# Fitting a Helical Minibinder to a YdhG-like Domain

A binder for this YdhG-like domain-containing protein from Methanoregula sp. faces a surface of mixed chemistry, where aromatic rings lie among basic and polar side chains. It must cover the rings without burying a charge that has no partner. All structures and outcomes here come from computation, not experiment.

Target sequence: MNEYADIDQYIAMFPEDTRTILETIRATIRREAPGAEEAIRYGIPTFRLGGRNLVHFAAFKDHTGFFPTPSGIEKFSRELSPYTTSKGTVQFPNGTPVPYDLIAKIVRFRAGESMSMRAKNRKKPKEQS

Starting binder, 63 residues: QPIEDEMMAAIIRSGVEELIEMMERDEDDEEARDLLDILEEIASQDPDLARYFERKLEKYARR

A model of the two together, with the target as the first chain:
Amino acid sequence: MNEYADIDQYIAMFPEDTRTILETIRATIRREAPGAEEAIRYGIPTFRLGGRNLVHFAAFKDHTGFFPTPSGIEKFSRELSPYTTSKGTVQFPNGTPVPYDLIAKIVRFRAGESMSMRAKNRKKPKEQS
Amino acid sequence: QPIEDEMMAAIIRSGVEELIEMMERDEDDEEARDLLDILEEIASQDPDLARYFERKLEKYARR
Repeated sequence: MNEYADIDQYIAMFPEDTRTILETIRATIRREAPGAEEAIRYGIPTFRLGGRNLVHFAAFKDHTGFFPTPSGIEKFSRELSPYTTSKGTVQFPNGTPVPYDLIAKIVRFRAGESMSMRAKNRKKPKEQS
Repeated sequence: QPIEDEMMAAIIRSGVEELIEMMERDEDDEEARDLLDILEEIASQDPDLARYFERKLEKYARR
């Protein structure tokens, strides 16, 4: 059982310098994908859009992990080349500036993938007020 | 440090069980693939967690 039910509680568990990084990533995602909803999934901060996971992020001992899915890693492989990556993950080492502008580009691309799928369907669910 | 270590261990233990359940139901599940990526990243942080993760998956893959 995790001690945190939302991203606020997750972030509150960390020291100030880590909290600032995590809140800046969170703000970056909110700005680039304003329709996305916050969650805790698999024990880590997650943003969801259109009923699907969009991106995840988490603090680790020696780095911040960002999980933009394999398509996000593949699309930005050139810009991500300075960082350690795997199939669906990238590590941003502690002690160096987090590339928030790159994160913003990746999130915008991922959000655009979600919007592209919705445009294909044509029958967008009508917002109910 | 102790919070981060405890958190990673908790995520691995419960996440491996969840992943195996997802795989037994439908291997093409996008969420199962997301979870796998997350667990592999966590396992890479600690050799003991990596061994635990690999042994659990190997056991279930062999049936």

Mutations are always in the binder, and each design is compared with the incumbent, the best so far. Initially, binder helix 1 meets target Phe14 and its neighbours, helix 2 crosses target His56 and Phe67, and both reach target Tyr42 and Phe60.

1. The model suggests that Met7→Leu, Met22→Ile and Asp34→Asn leave affinity far lower than before. No reliable complex emerges. In the incumbent, Met7 lies among target Tyr4, Tyr10, Met13 and Phe14, Met22 touches target Tyr42, and Asp34 hydrogen-bonds to target Asn53 and His56. Branching the flexible methionines or neutralizing the aspartate could each be responsible.

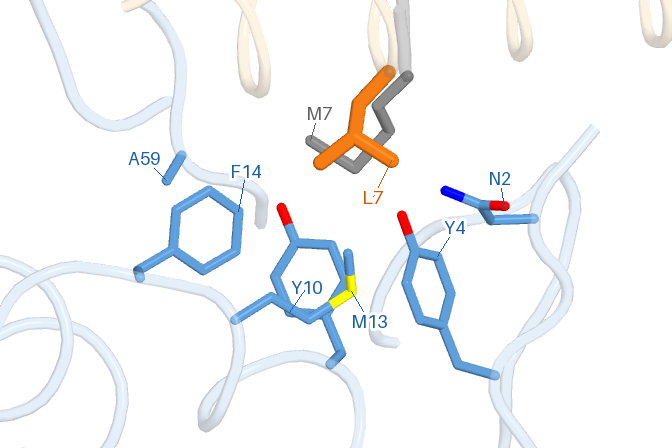
Met7→Leu near target Tyr4, Tyr10, Met13 and Phe14, with the old side chain gray, the new one orange and target residues blue. These views use one predicted model apiece and draw its polar contacts as dashes; only those that persist from model to model count as bonds in the text.

2. With Glu31→Trp, Asp37→His and Glu41→Asp, predicted binding is much weaker than the incumbent's. The binder's placement becomes uncertain. Tryptophan cannot reproduce Glu31's salt bridges to target Arg41 and Arg48, and the shorter Asp41 may fall short of hydrogen-bonding partners His63 and Gln91 on the target. Asp37 had little contact to lose.

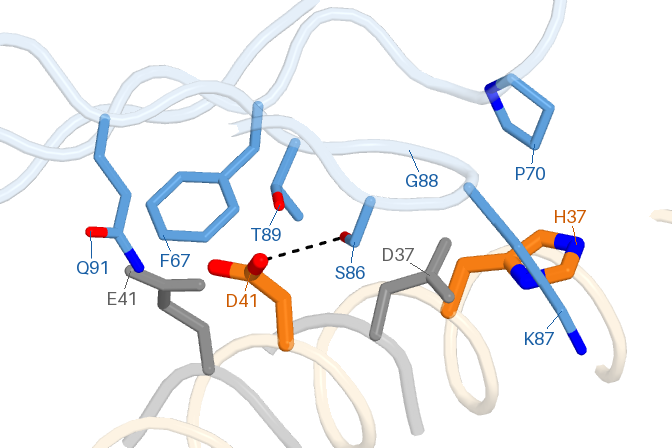
Glu41→Asp and Asp37→His beside target Phe67, Pro70, Thr89 and Gln91.

3. Put simply, Ile11→Ala, Glu30→His and Glu41→Arg are predicted to make the binder stick far less tightly. Again the model settles on no arrangement. Alanine trims the side chain that covers target Gly43, histidine removes the acid paired with target Arg52, and arginine reverses the charge beside target His63 and Gln91. Their effects cannot be separated.

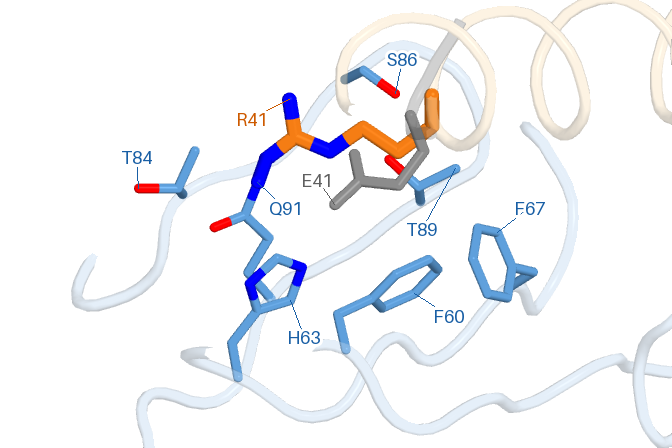
Glu41→Arg near target Phe60, His63, Phe67 and Gln91.

4. Glu31→Asp, Leu35→Val and Asp37→Glu presumably put the binder on par with the incumbent in the model. The binder shifts. Asp31 pairs with target Arg48 and Arg52, leaving target Arg41 to binder Glu18. Val35 still touches target Tyr42, and Glu37 forms a salt bridge with target Lys87. Lost contacts, including binder Ile38 against target Tyr42, may offset these gains. The mutations are not kept.

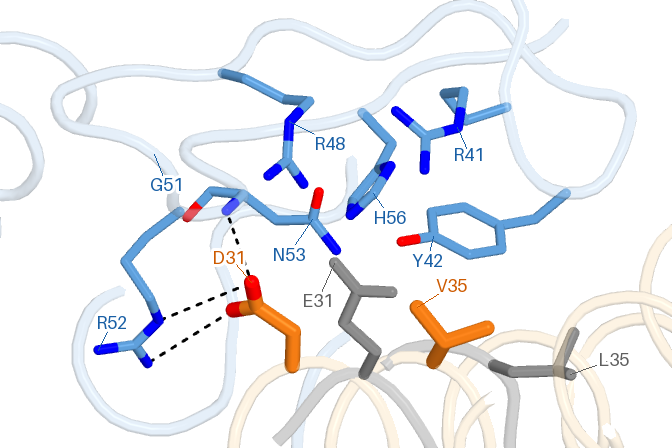
Glu31→Asp and Leu35→Val near target Arg41, Tyr42, Arg48 and Arg52.

5. With Gln1→Asp, Ile3→Met and Gln45→His, the binder may well bind just as before, according to the prediction. Asp1 only grazes target Lys61, and Met3, like Ile3, only grazes target Met13. His45 adds target Phe60 to the existing contact with target His63, while binder Glu4 leaves target Phe14. These changes seem peripheral, and the incumbent stays.

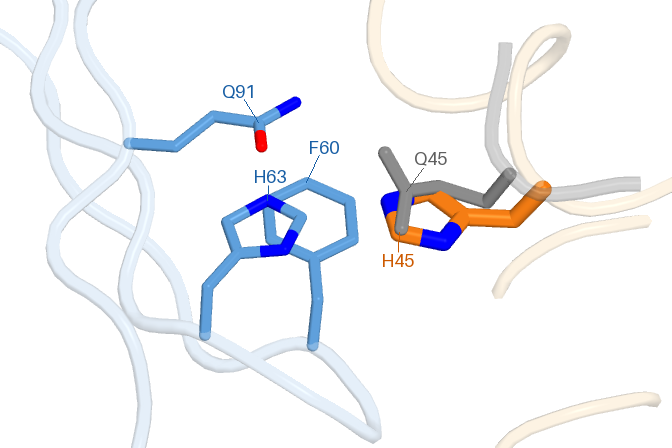
Gln45→His beside target Phe60, His63 and Gln91.

6. The model suggests that Glu4→Arg, Arg33→Ser and Asp37→Asn raise affinity. Glu4 rested against target Phe14; the longer arginine also lies along target Phe60 and hydrogen-bonds to its backbone. Position 33 has no stable contact either way, and Asn37 remains marginal. Arg4 is thus the likeliest contributor, although it is not tested alone. This design becomes the incumbent.

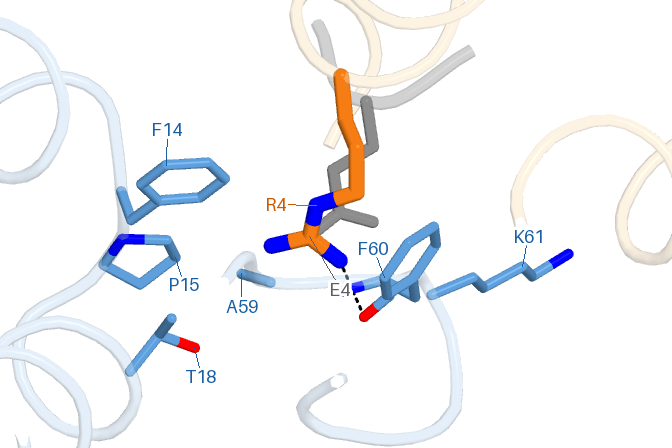
Glu4→Arg near target Phe14, Phe60 and Lys61.

7. For Met8→Leu, Ala10→Arg and Met22→Ile, computed binding is weaker than the incumbent's. Leu8 retains target Phe60, and Arg10 gains a salt bridge with target Glu3. However, Ile22 loses target Tyr42, perhaps for lack of methionine's reach, and binder Arg4 loses its hydrogen bond to the target backbone. A new ion pair need not compensate for losses elsewhere. The incumbent stands.

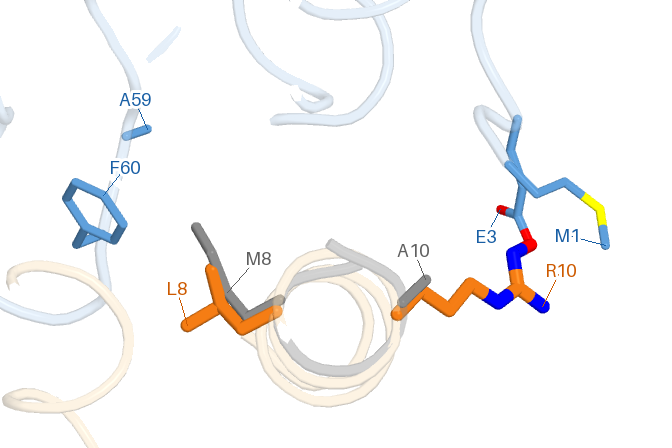
Met8→Leu and Ala10→Arg with target Met1, Glu3, Ala59 and Phe60.

8. Arg4→Tyr, Glu18→Asp and Gln45→Leu are expected to make the binder stick more tightly. Tyr4 gives up the backbone hydrogen bond but spreads its ring across target Phe14, Ala59, Phe60 and Lys61. Leu45 covers target His63 as well as Phe60, whereas Asp18 largely withdraws from target Tyr42. Broader nonpolar packing around target Phe60 plausibly explains the gain, even as binder Glu41 moves from that ring toward target Thr89. All three mutations are carried forward.

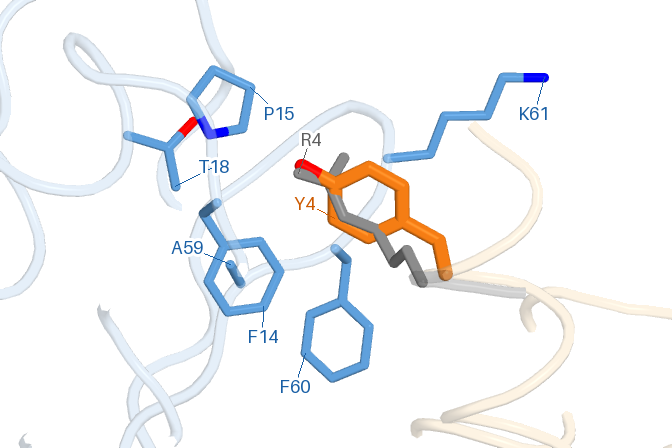
Arg4→Tyr among target Phe14, Ala59, Phe60 and Lys61.

9. Ile3→Leu, Ile11→Trp and Leu35→Trp presumably make the binder far inferior to the incumbent in predicted binding. No dependable structure results. Ile3 rested on target Met13, Ile11 on target Gly43 and Leu35 on target Tyr42. Glycine lets a partner approach the backbone closely, so bulky indoles here and at the adjacent tyrosine may hold the two proteins apart.

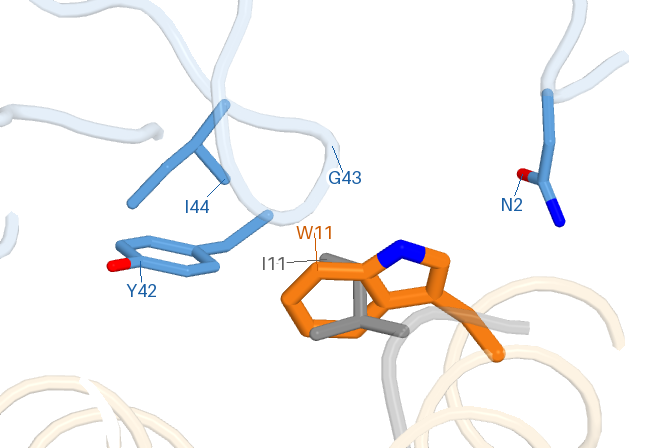
Ile11→Trp near target Tyr42, Gly43 and Ile44.

10. With Met7→Trp, Asp18→Leu and Asp34→Tyr, the modelled binder may well bind far less avidly. Yet each new side chain finds partners. Trp7 exchanges target Met13 and Phe14 for Tyr4, Ile44, Ala58 and Phe60; Leu18 meets target Tyr42; and Tyr34 reaches target His56, Thr69 and Pro70. Binder Ile38 loses target Ile44, and binder Glu41 loses target Phe67. Bulk may disturb the fit, but the contacts hardly explain so large a fall.

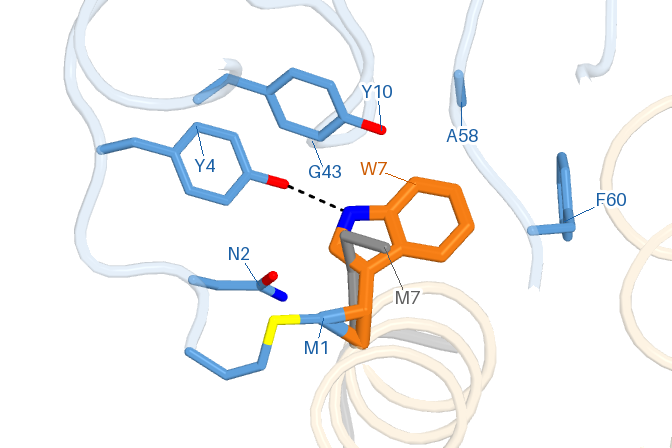
Met7→Trp among target Tyr4, Tyr10, Ala58 and Phe60.

11. The model suggests that Glu17→Ala, Glu41→Tyr and Ile42→Val leave affinity about where it was. Glu41 hydrogen-bonded to target Ser86, Thr89 and Gln91. Tyrosine bonds to target His63 and Gln91 and adds packing against target Phe60, so a charge is apparently not essential here. Val42 retains target Phe60, and position 17 stays clear of the interface. The incumbent is retained.

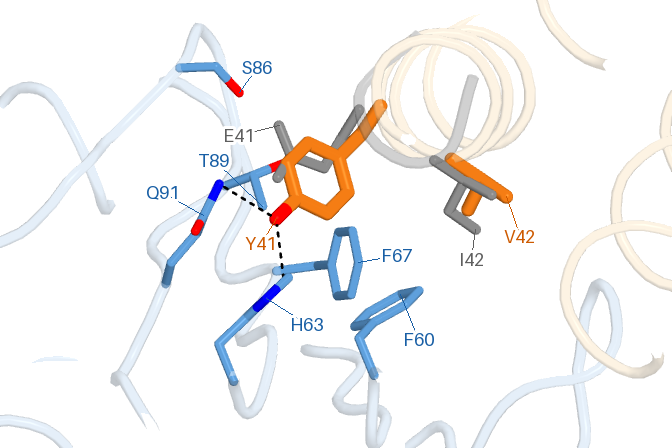
Glu41→Tyr and Ile42→Val near target Phe60, His63, Phe67 and Gln91.

12. Ile38→Phe, Ile42→Phe and Leu45→Phe give much poorer predicted binding than the incumbent. The model cannot place this binder with confidence. Ile38 fitted among target Tyr42, Ile44, His56 and Phe67, while Ile42 and Leu45 shared target Phe60. Three rigid rings on successive helical turns probably overfill this face, although they preserve its hydrophobic character.

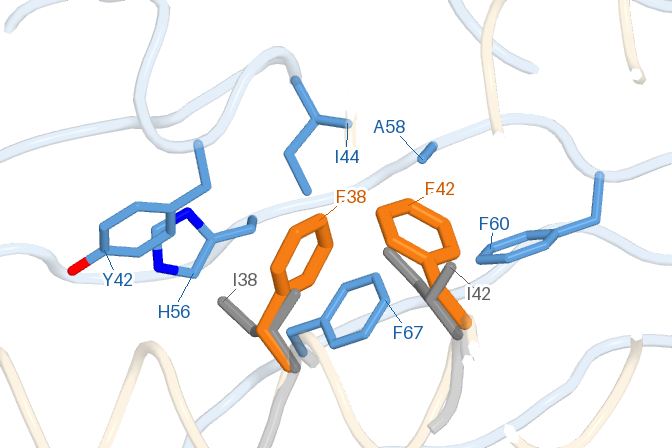
Ile38→Phe and Ile42→Phe near target Ile44, His56, Phe60 and Phe67.

13. Put simply, Glu30→Leu, Glu31→Arg and Asp34→Arg are predicted to loosen binding greatly. No credible complex is found. Glu31 had paired with target Arg41 and hydrogen-bonded to target Tyr42, while Glu30 and Asp34 made little or no contact. Replacing three acids with a leucine and two arginines probably creates repulsion from the target's nearby arginines.

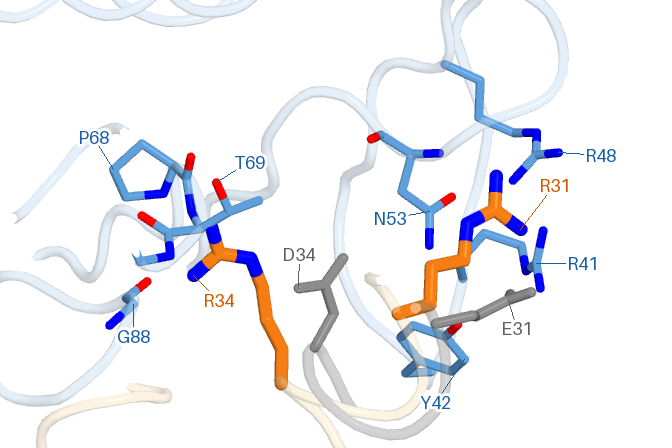
Glu31→Arg and Asp34→Arg, laid onto the earlier design's pose, near target Arg41, Tyr42, Arg48 and Asn53.

14. Tyr4→His, Met8→Trp and Ile11→Asp presumably leave the binder far below the incumbent in computed affinity. Its position is again unresolved. Histidine offers less ring surface to target Phe14 and Phe60, tryptophan may crowd the latter, and aspartate brings a charge to the nonpolar contact with target Gly43. Any of these could contribute.

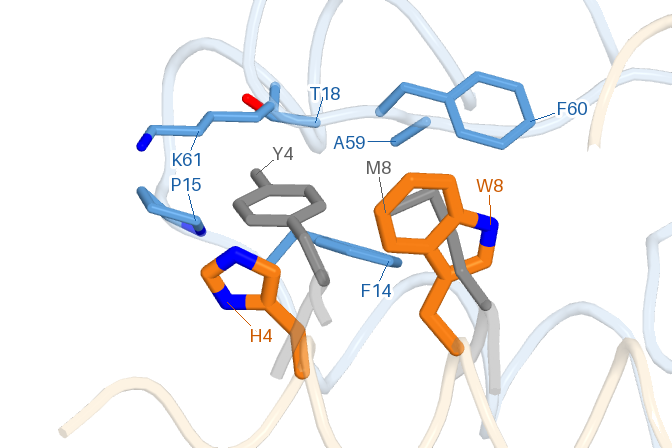
Tyr4→His and Met8→Trp, laid onto the earlier design's pose, near target Phe14, Phe60 and Lys61.

15. With Met7→Val, Ser14→Lys and Lys59→Glu, the binder may well bind more avidly, the model indicates. Val7 keeps target Met13 and Phe14 and exchanges target Tyr10 for target Tyr4. Lys14 reaches target Tyr42, which serine did not, while Glu59 in helix 3 makes no stable contact. Binder Tyr4 gains target Pro15 and Asp18 regains target Tyr42, although several contacts elsewhere lapse. A compact valine may let helix 1 seat better. This design becomes the incumbent.

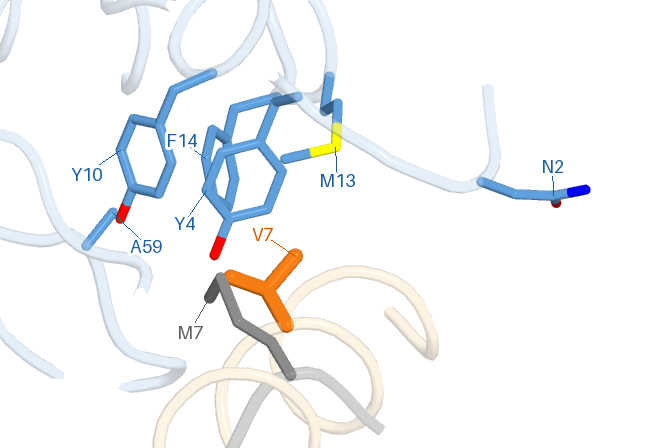
Met7→Val among target Tyr4, Tyr10, Met13 and Phe14.

16. The model suggests that Glu30→Lys, Leu35→Tyr and Glu41→Gln leave affinity far lower than before. Lys30 forfeits the salt bridge with target Arg52. Gln41 still touches target Thr89 but loses the hydrogen bonds to target Ser86 and Gln91. Tyr35 keeps target Tyr42, perhaps crowding out binder Lys14 and Asp18, which both lose it. The incumbent remains.

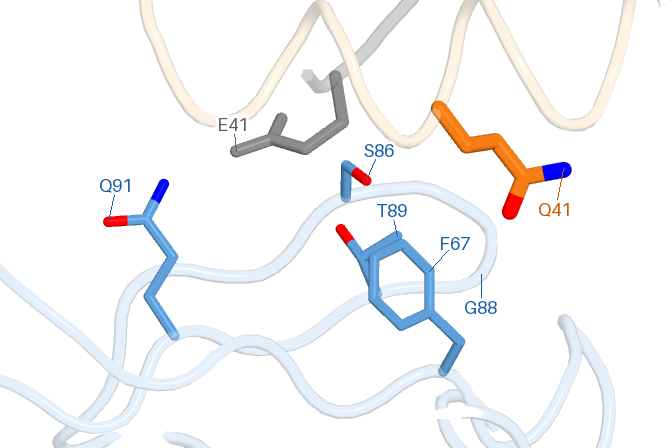
Glu41→Gln near target Ser86, Thr89 and Gln91.

Design 15 is the best overall, with a confidently modelled interface and far stronger predicted binding than the start. It carries Glu4→Tyr, Met7→Val, Ser14→Lys, Glu18→Asp, Arg33→Ser, Asp37→Asn, Gln45→Leu and Lys59→Glu.

Final binder: QPIYDEVMAAIIRKGVEDLIEMMERDEDDEEASDLLNILEEIASLDPDLARYFERKLEEYARR

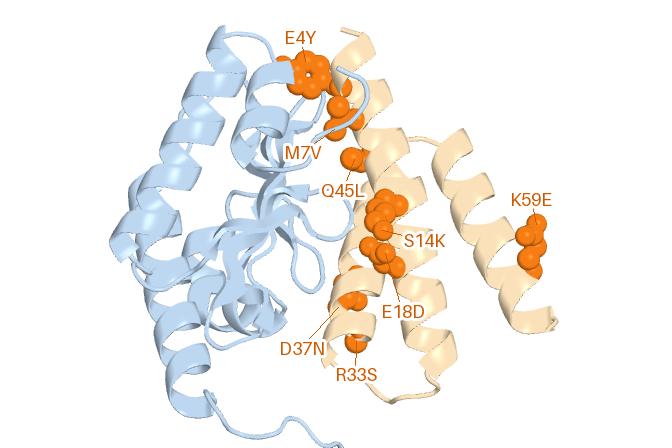
The whole final complex, with the target pale blue, the binder pale orange and side chains that differ from the start as orange spheres.

Because mutations came in groups, preferences at single positions remain inferences. On helix 1, the predictions favor tyrosine at position 4 across target Phe14 and Phe60, compact valine at 7, and isoleucine at 11 beside target Ile44. They also favor keeping methionine at 8 against target Phe60 and at 22 against target Tyr42, a ring that binder Lys14 and Asp18 help cover.

On helix 2, they favor aliphatic side chains at 35, 38, 42 and 45 against the target's aromatic rings, and acids at 30, 31 and 34 toward its arginine-rich patch. Position 41 appears to need a side chain that can hydrogen-bond to target Gln91, as glutamate and tyrosine do. The predictions disfavor positive charge among those acids, and large rings at 7, 8, 11, 35, 38 or 42, where added bulk always accompanies much weaker computed binding.